# Minibinder variants against a Chloroflexota NUDIX protein

The target is a NUDIX domain-containing protein from Chloroflexota, possibly a single domain of it.

Target sequence: MTDKNQVASSVWPPKMVVCVGTVVLKEGRALLIRQAEGHSLEGQWSVPWGIVDPDEAPETAAVRETQEESGVTAKVEGLLGYQNLQTPGWIGIAFLCRHVDGVPIPDGYETDAAAYFSLAEMDALSEPIEPWCDWLVRRALNGEHQVIFPEPDNPYQPQMAFL

Starting binder: NNSSLEWFMANILLKHLLKKMRKAGEGKLEKELIEAIKKAKSPDEQFKIIEEYYEEFERIKEKKQ

Co-folded model of the target and the binder:
């Protein structure tokens, strides 16, 4: 008899995927992490990125993924926007964050480097930066981005709103 | 391009599953997945491998309940 749990759970990839990424700024620099050896994008720099867990708010996931991948404690300052990654069902949410605490240290599993980069330091990198991350971070460092700040008096408190 | 986006998405899914395995104490399964991914030649192959290991990981979790 076929295991009904196996059949019921065989849908992959998940039908809906919410990803979050962070642009974490500190003193004119942005946080990047590098994919570790043995992973499909080995050697590529990106912002911290991850999937929102089912019982987790996107802004909470953003802080968590940043900490997990880089050792940096960040605070969400606002919403940079949403990016349709693939229709149907894949969306990205990008947050602007500020550095609060920690020295960038890779996780030693999925990331093998983490550091803050100025525009000039990004230009000097010999390794690739993921194109969307590169574009987004440069917009932020150049002050060309827009930000929607949290609305603290929204009627669904304590849920956050970026309106 | 589409290929770059597909690899990016596949990598996000891979990282997600590896983190879940690690947090659950499934280090042996985690190592097996890492080795299997090294053989993937396309995003589609990587998605397929991730699906297989996701199903196995879920089976293990159910047995521990």
């Amino acid at each position: 008899m076929t295991d009904k749990n196996q059949v019921a759970s065989s849908v992959w990839p998940p039908k809906m995927v919410v990803c979050v990424g962070t642009v974490v700024l500190k003193e004119g620099r942005a946080l990047l992490i590098r994919q570790a050896e043995g992973h499909s994008l080995e050697g590529q720099w990106s912002v911290p990125w991850g999937i929102v867990d089912p019982d987790e708010a996107p802004e909470t996931a953003a802080v968590r993924e940043t900490q997990e991948e880089s050792g940096v404690t960040a605070k969400v300052e606002g919403l940079l926007g949403y990016q349709n990654l693939q229709t149907p069902g894949w969306i990205g949410i990008a947050f602007l964050c500020r550095h609060v605490d920690g020295v960038p240290i890779p996780d030693g599993y999925e990331t093998d480097a983490a550091a803050y980069f100025s525009l000039a330091e990004m230009d000097a990198l010999s390794e690739p930066i993921e194109p969307w991350c590169d574009w987004l971070v440069r917009r932020a460092l150049n002050g060309e981005h827009q930000v929607i700040f949290p609305e603290p008096d929204n009627p669904y408190q304590p849920q956050m709103a970026f309106l | 391009n589409n290929s770059s986006l597909e690899w990016f998405m596949a990598n996000i899914l891979l990282k997600h599953l590896l983190k879940k395995m690690r947090k659950a104490g499934e280090g042996k399964l985690e190592k097996e997945l890492i080795e299997a991914i090294k053989k993937a030649k396309s995003p589609d192959e990587q998605f397929k491998i991730i699906e297989e290991y996701y199903e196995e990981f879920e089976r293990i979790k159910e047995k521990k309940q």

All structures and binding effects here are computed, not measured.

## F8->I, K15->E, E51->A

In the starting binder, F8 rests against target W49 and E130, K15 forms a salt bridge with target E69, and E51 touches target W12. Incorporating these three changes is predicted to reduce affinity. The variant cannot be placed reliably, but E15 would plausibly be repelled by target E69 and E110. The starting design remains the parent.

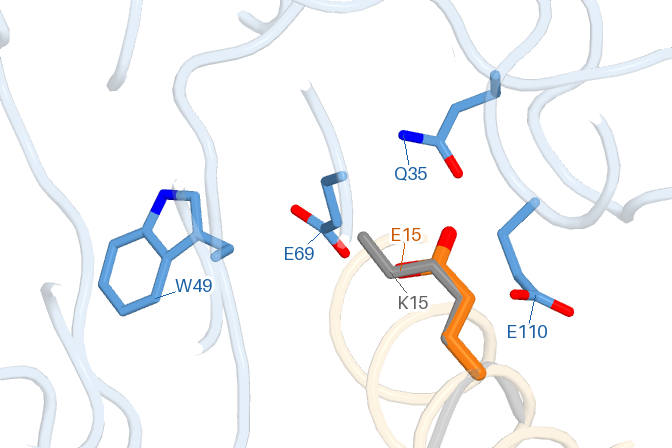
K15->E overlaid on the parent's pose, with the old side chain gray, the new one orange, and target Q35, W49, E69 and E110 blue. The close-ups each come from a single predicted structure, whose polar contacts are dashed; a bond that most other predictions lack is treated as absent in the text.

## W7->M, I34->K, Q46->H

Binder W7 touches target S40, binder Q46 hydrogen-bonds to that serine, and binder I34 grazes target G38. With these changes, binding is expected to increase relative to the parent. M7 and H46 preserve their predecessors' contacts, K34 settles against target G38, and binder N11 gains a hydrogen bond to the target S40 backbone. A closer fit around this loop may explain the gain. All three changes carry forward.

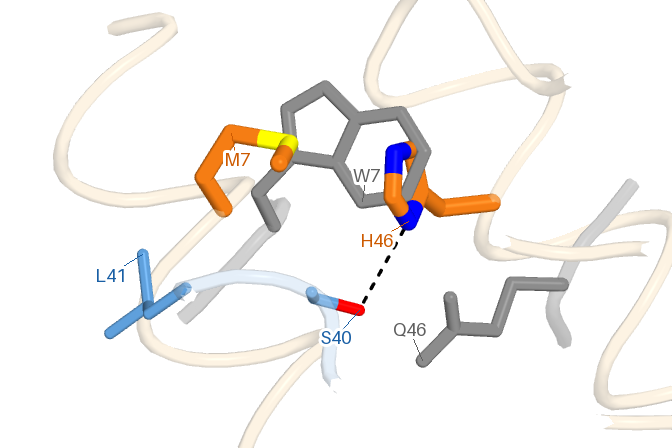
W7->M and Q46->H beside target S40 and L41.

## L5->I, F8->Y, I37->V

Binder L5 contacts target L85, F8 meets target W49, E130 and W132, and I37 skims the target G38–S40 loop. This variant's predicted binding is far weaker than the parent's. All those contacts persist, and Y8 adds target L41, so they offer little explanation. Burying the tyrosine hydroxyl may be costly.

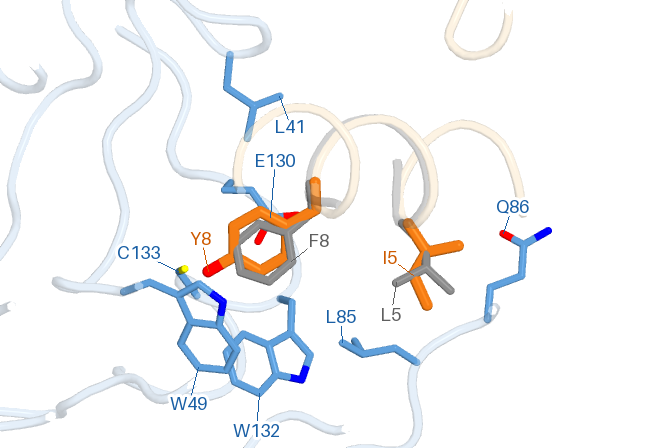
F8->Y and L5->I among target L41, W49, L85 and W132.

## M7->A, A10->L, I50->W

Binder M7 leans on target S40, which A10 only brushes, while I50 contacts target W12. If these changes are introduced, binding is predicted to weaken. W50 adds target V11, but A7 and L10 make little contact, and binder N11 loses its hydrogen bonds to the target S40 and L41 backbone. A looser hold on that loop may outweigh the added surface.

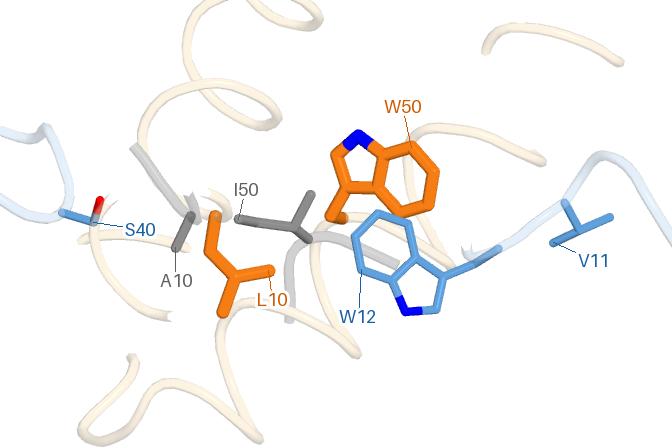
I50->W and A10->L near target V11, W12 and S40.

## I12->W, K15->L, Y54->I

Binder I12 sits among target C19, W49, I51 and W90. Binder K15 bonds to target E69 and the W49 backbone, and Y54 touches target W12. The computed verdict is greatly reduced binding. No dependable pose emerges. Tryptophan may overfill the hydrophobic site, and leucine cannot replace lysine's polar bonds.

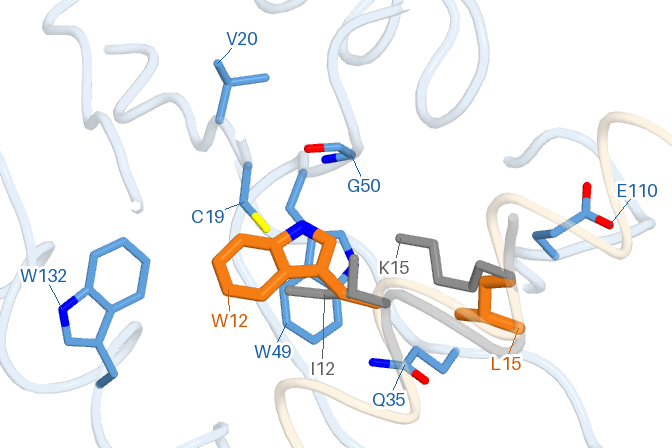
I12->W and K15->L with target C19, Q35, W49 and E110.

## F8->Y, A10->S, K15->R

Binder F8 contacts target W49, E130 and W132, A10 grazes target S40, and K15 pairs with target E69. Predicted affinity following these changes falls far below the parent's. Y8 hydrogen-bonds to target W49 but leaves W132, and S10 has no stable partner. R15 keeps the salt bridge but lacks lysine's bond to the target W49 backbone. Both tyrosine variants fare badly, hinting that position 8 prefers a nonpolar group, though neither isolates it.

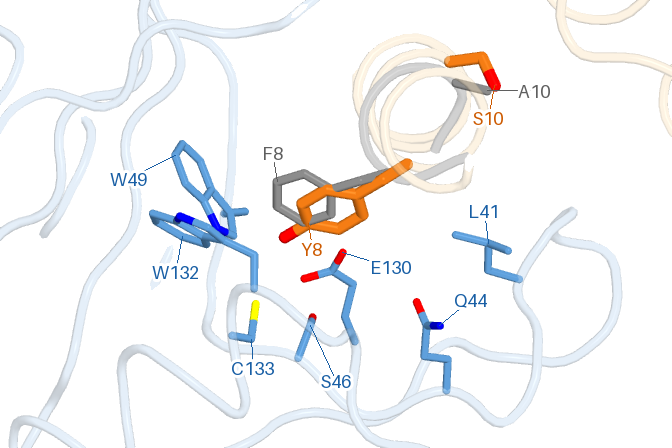
F8->Y and A10->S with target L41, W49, E130 and W132.

## L13->H, K19->Q

Binder L13 lies against target W12, P13 and W90, while K19 forms salt bridges with target E65 and E68. Incorporating both changes is predicted to reduce affinity sharply. H13 retains only target W90, and Q19 hydrogen-bonds to target E68. Lost hydrophobic cover and lost charge pairing with the acidic helix could both contribute.

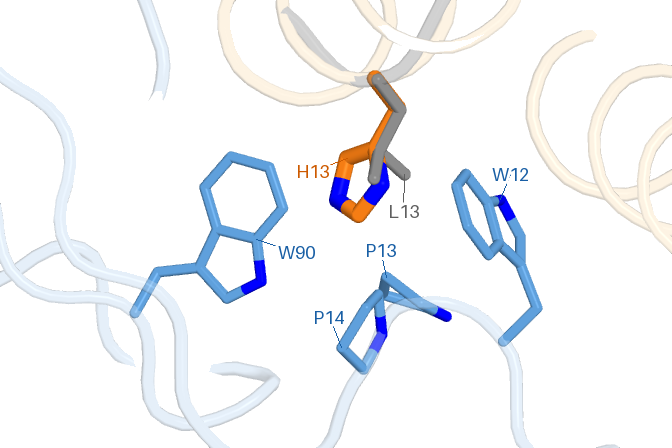
L13->H beside target W12, P13, P14 and W90.

## K15->L, K19->F

Between them, these binder lysines pair with target E65, E68 and E69. Once both are replaced, binding is expected to decrease greatly relative to the parent. The variant's placement is uncertain. Hydrophobic side chains would probably leave the target's carboxylates without partners.

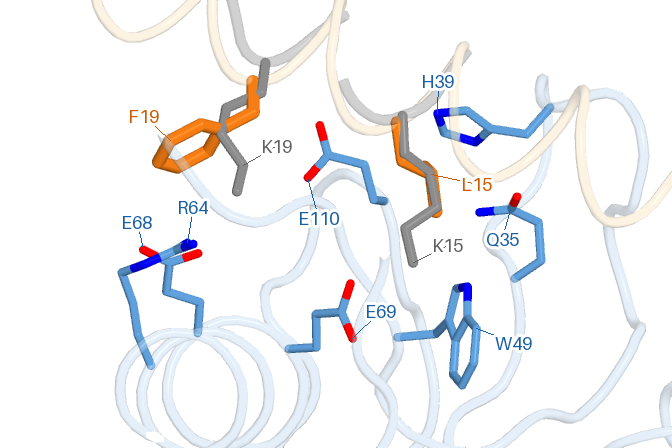
K15->L and K19->F with target R64, E68, E69 and E110.

## F8->L, L13->A, E30->A

Binder F8 meets target W49, E130 and W132, L13 meets target W12, P13 and W90, and E30 has no lasting contact. This variant's modelled binding is weaker than the parent's. L8 keeps the phenylalanine's partners, but A13 reaches only target W90, and binder I50 and Y54 also lose target W12. Uncovering that tryptophan is a likely cost.

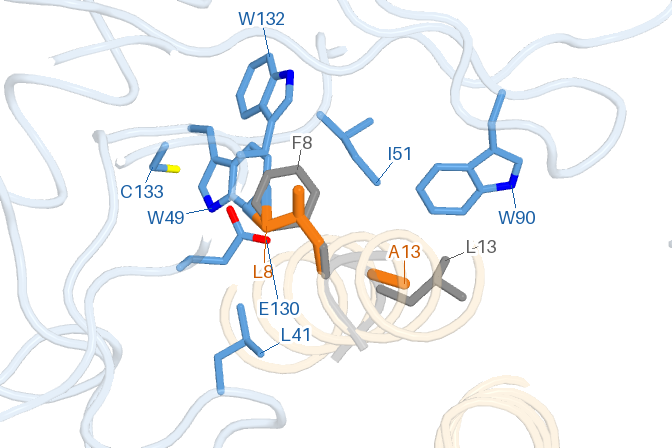
F8->L and L13->A among target W49, W90, E130 and W132.

## S4->A, L18->A

Binder S4 lightly touches target E130 and P131, and L18 rests on target H39. If both alanines are introduced, binding is predicted to improve. A4 stays peripheral and A18 leaves target H39, which binder K34 now contacts. Binder R22 gains a salt bridge with target E110. Alanine may stabilize the first helix at position 4 and make room for neighbours at 18. This variant becomes the parent.

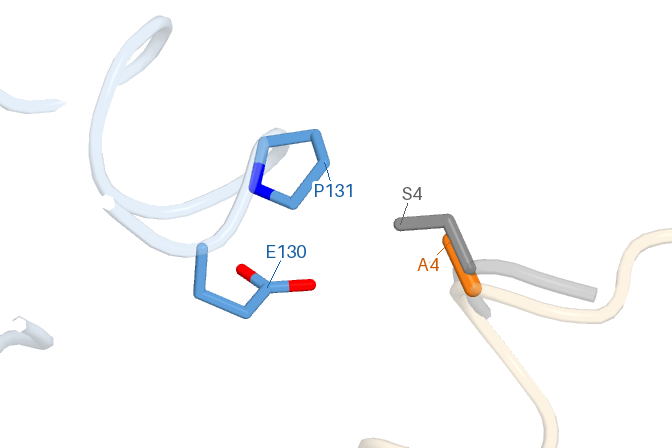
S4->A near target E130 and P131.

## N1->S, M9->V, E35->A

Binder M9 contacts target Q86 and W90, whereas N1 and E35 have no regular target partners. The predicted verdict is reduced binding. V9 keeps only target W90, S1 grazes target Q86, and A35 stays uninvolved. Binder K34 loses a salt bridge with target E110. Short, beta-branched valine may suit this helical position less well than methionine.

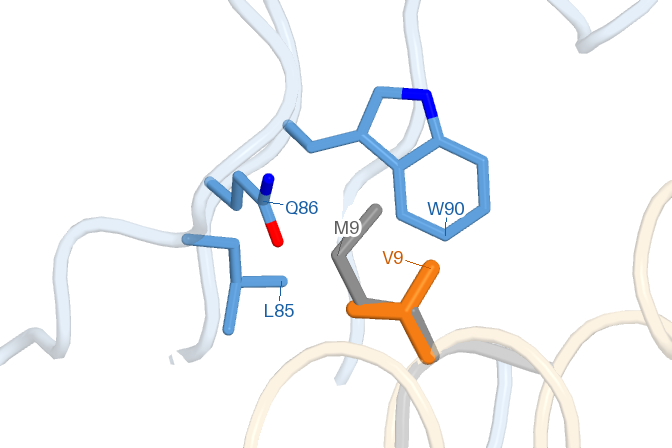
M9->V beside target L85, Q86 and W90.

## K34->I, Y54->K

Binder K34 touches target G38 and H39 and bonds to target E110 and the Y109 backbone. Binder Y54 lies on target W12. Computed affinity following these changes drops steeply from the parent's. I34 keeps the loop contacts but neither polar bond, and K54 still meets target W12, now without an aromatic ring. Either loss could matter, as could binder N11 losing its bonds to the target S40 and L41 backbone.

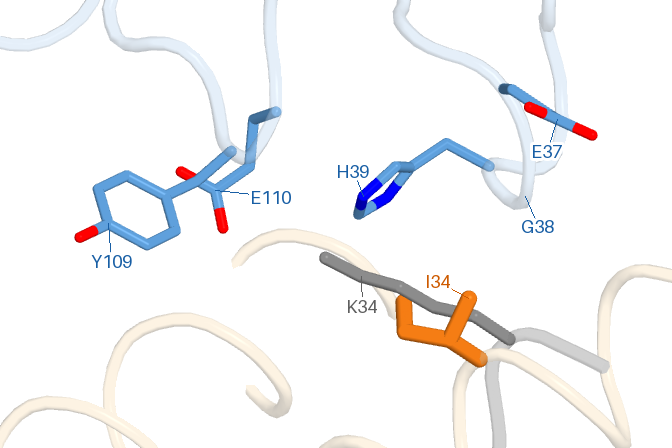
K34->I with target G38, H39, Y109 and E110.

## L5->M, M9->V, L13->A

Along the binder's first helix, L5 touches target L85, M9 touches target Q86 and W90, and L13 touches target W12 and W90. Incorporating these changes is expected to reduce affinity. M5 keeps its partner, V9 trades target Q86 for L85 and T87, and A13 loses target W12. Both shortened side chains appear in earlier weaker variants, suggesting that this face needs longer ones.

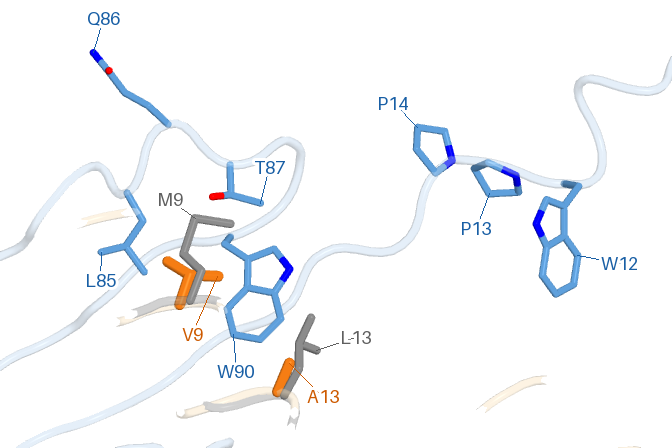
M9->V and L13->A near target W12, L85, T87 and W90.

## E6->R, F8->L, L14->G

Binder E6 has no stable target partner, F8 contacts target W49, L85, E130 and W132, and L14 touches target H39. With these changes, binding is expected to increase relative to the parent. R6 stays free, G14 merely brushes target H39, and L8 fits against target W49 and W132. Binder N11 gains a hydrogen bond to target W49.

Smaller side chains may let the helix seat better, although no change is isolated. The earlier setback involving F8->L may therefore stem from its companions, most plausibly L13->A. All three present changes carry forward.

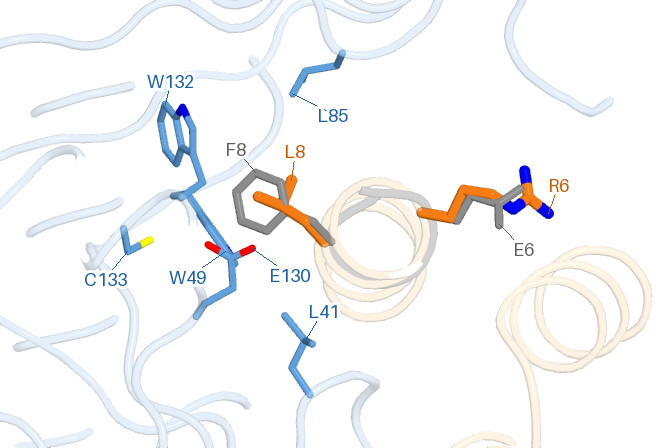
F8->L and E6->R with target W49, L85, E130 and W132.

## N11->L, K19->M, E51->K

Binder N11 hydrogen-bonds to target Q35, W49 and the S40 backbone. Binder K19 pairs with target E65 and E68, and E51 touches target W12. This variant's predicted binding is much weaker than the parent's. L11 contacts target Q35, H39 and L41 without hydrogen bonds, M19 only skims target E110, and K51 retains target W12. The missing polar bonds probably account for the drop.

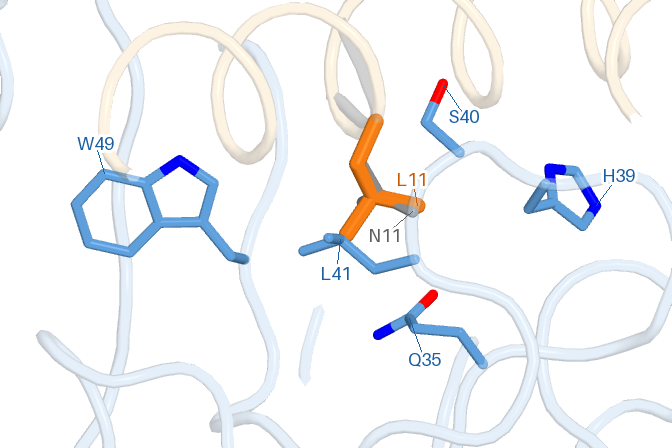
N11->L among target Q35, H39, S40, L41 and W49.

## L8->A, I12->K, K34->R

Binder L8 meets target W49 and W132, I12 covers target C19 and W49–I51, and K34 holds target G38, H39 and Y109. If these changes are introduced, binding is predicted to weaken greatly. The binder shifts, with K12 reaching target E69, A8 touching only target L41, and R34 disengaging. New salt bridges apparently cannot compensate for disturbing the hydrophobic centre.

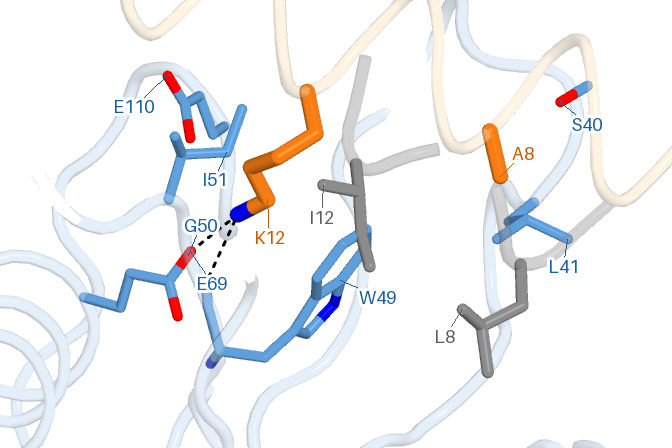
I12->K and L8->A with target L41, W49, I51 and E69.

## L8->F, A18->L, I37->S

Binder L8 contacts target W49 and W132, A18 grazes target H39 and E110, and I37 rests on target G38 and H39. The modelled verdict is greatly reduced binding. F8 touches target L41, W49, E130 and C133, while binder N11 loses its bond to target W49. L18 adds nothing, and S37 leaves the loop. Crowding at position 8 and lost loop support are both plausible causes.

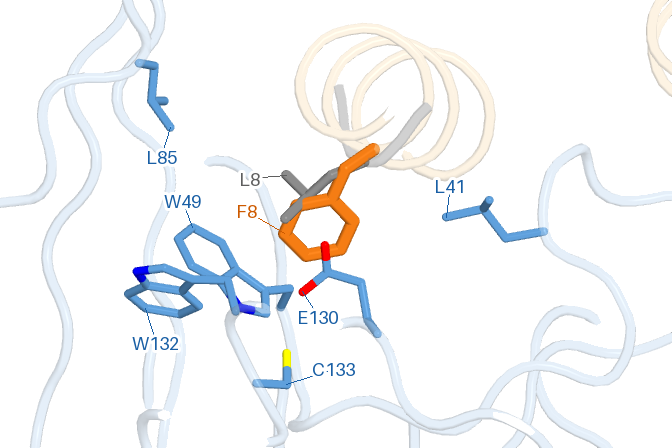
L8->F among target L41, W49, E130, W132 and C133.

## L5->M, E52->D

Binder L5 contacts target L85, and E52 has no consistent target partner. Predicted affinity following these changes decreases relative to the parent. M5 adds target Q86, D52 stays uninvolved, and binder M7 loses target L41. The contacts do not clearly explain the result, though aspartate's lower helix propensity may contribute.

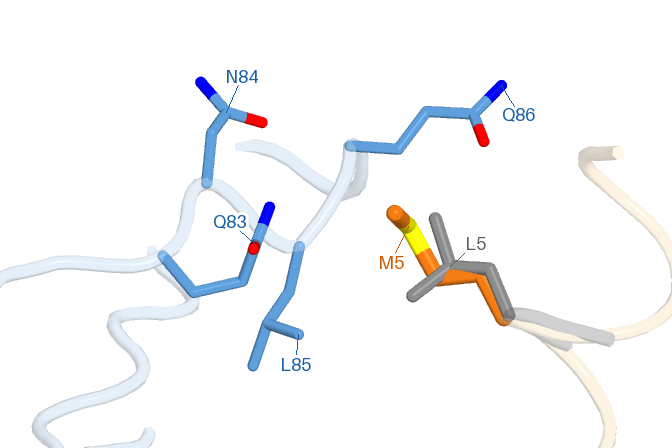
L5->M beside target Q83, N84, L85 and Q86.

## Final design

The best design is the E6->R, F8->L, L14->G variant, which inherits S4->A, W7->M, L18->A, I34->K and Q46->H. It is predicted to bind far better than the starting binder, with a confidently modelled interface.

Final sequence: NNSALRMLMANILGKHLAKKMRKAGEGKLEKELKEAIKKAKSPDEHFKIIEEYYEEFERIKEKKQ

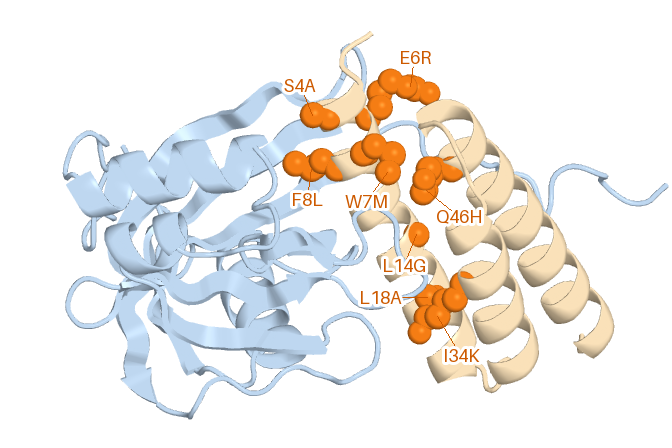
The final complex, with the target pale blue, the binder pale orange, and side chains that differ from the start as orange spheres.

## What this target wants from a binder

Every variant combines changes, so single-position preferences are inferences. The predictions favor a first helix with a nonpolar face of moderate bulk: L8 against target W49 and W132, I12 against target C19 and W49–I51, and M9 and L13 over target W90. Binder L13, I50 and Y54 together cover target W12.

Beside that face, they favor specific polar partners. Binder N11 hydrogen-bonds to target Q35, S40 and W49, while binder K15 and K19 pair with target E65, E68 and E69. The target G38–L41 loop appears best served by binder M7, K34, I37 and H46, with small residues at binder positions 14 and 18.

In the binder, the predictions argue against tyrosine or alanine at 8, tryptophan or lysine at 12, shortening 9 or 13, and removing the polar groups at 11, 15, 19 or 34. Extra contacts alone are no assurance of better predicted binding.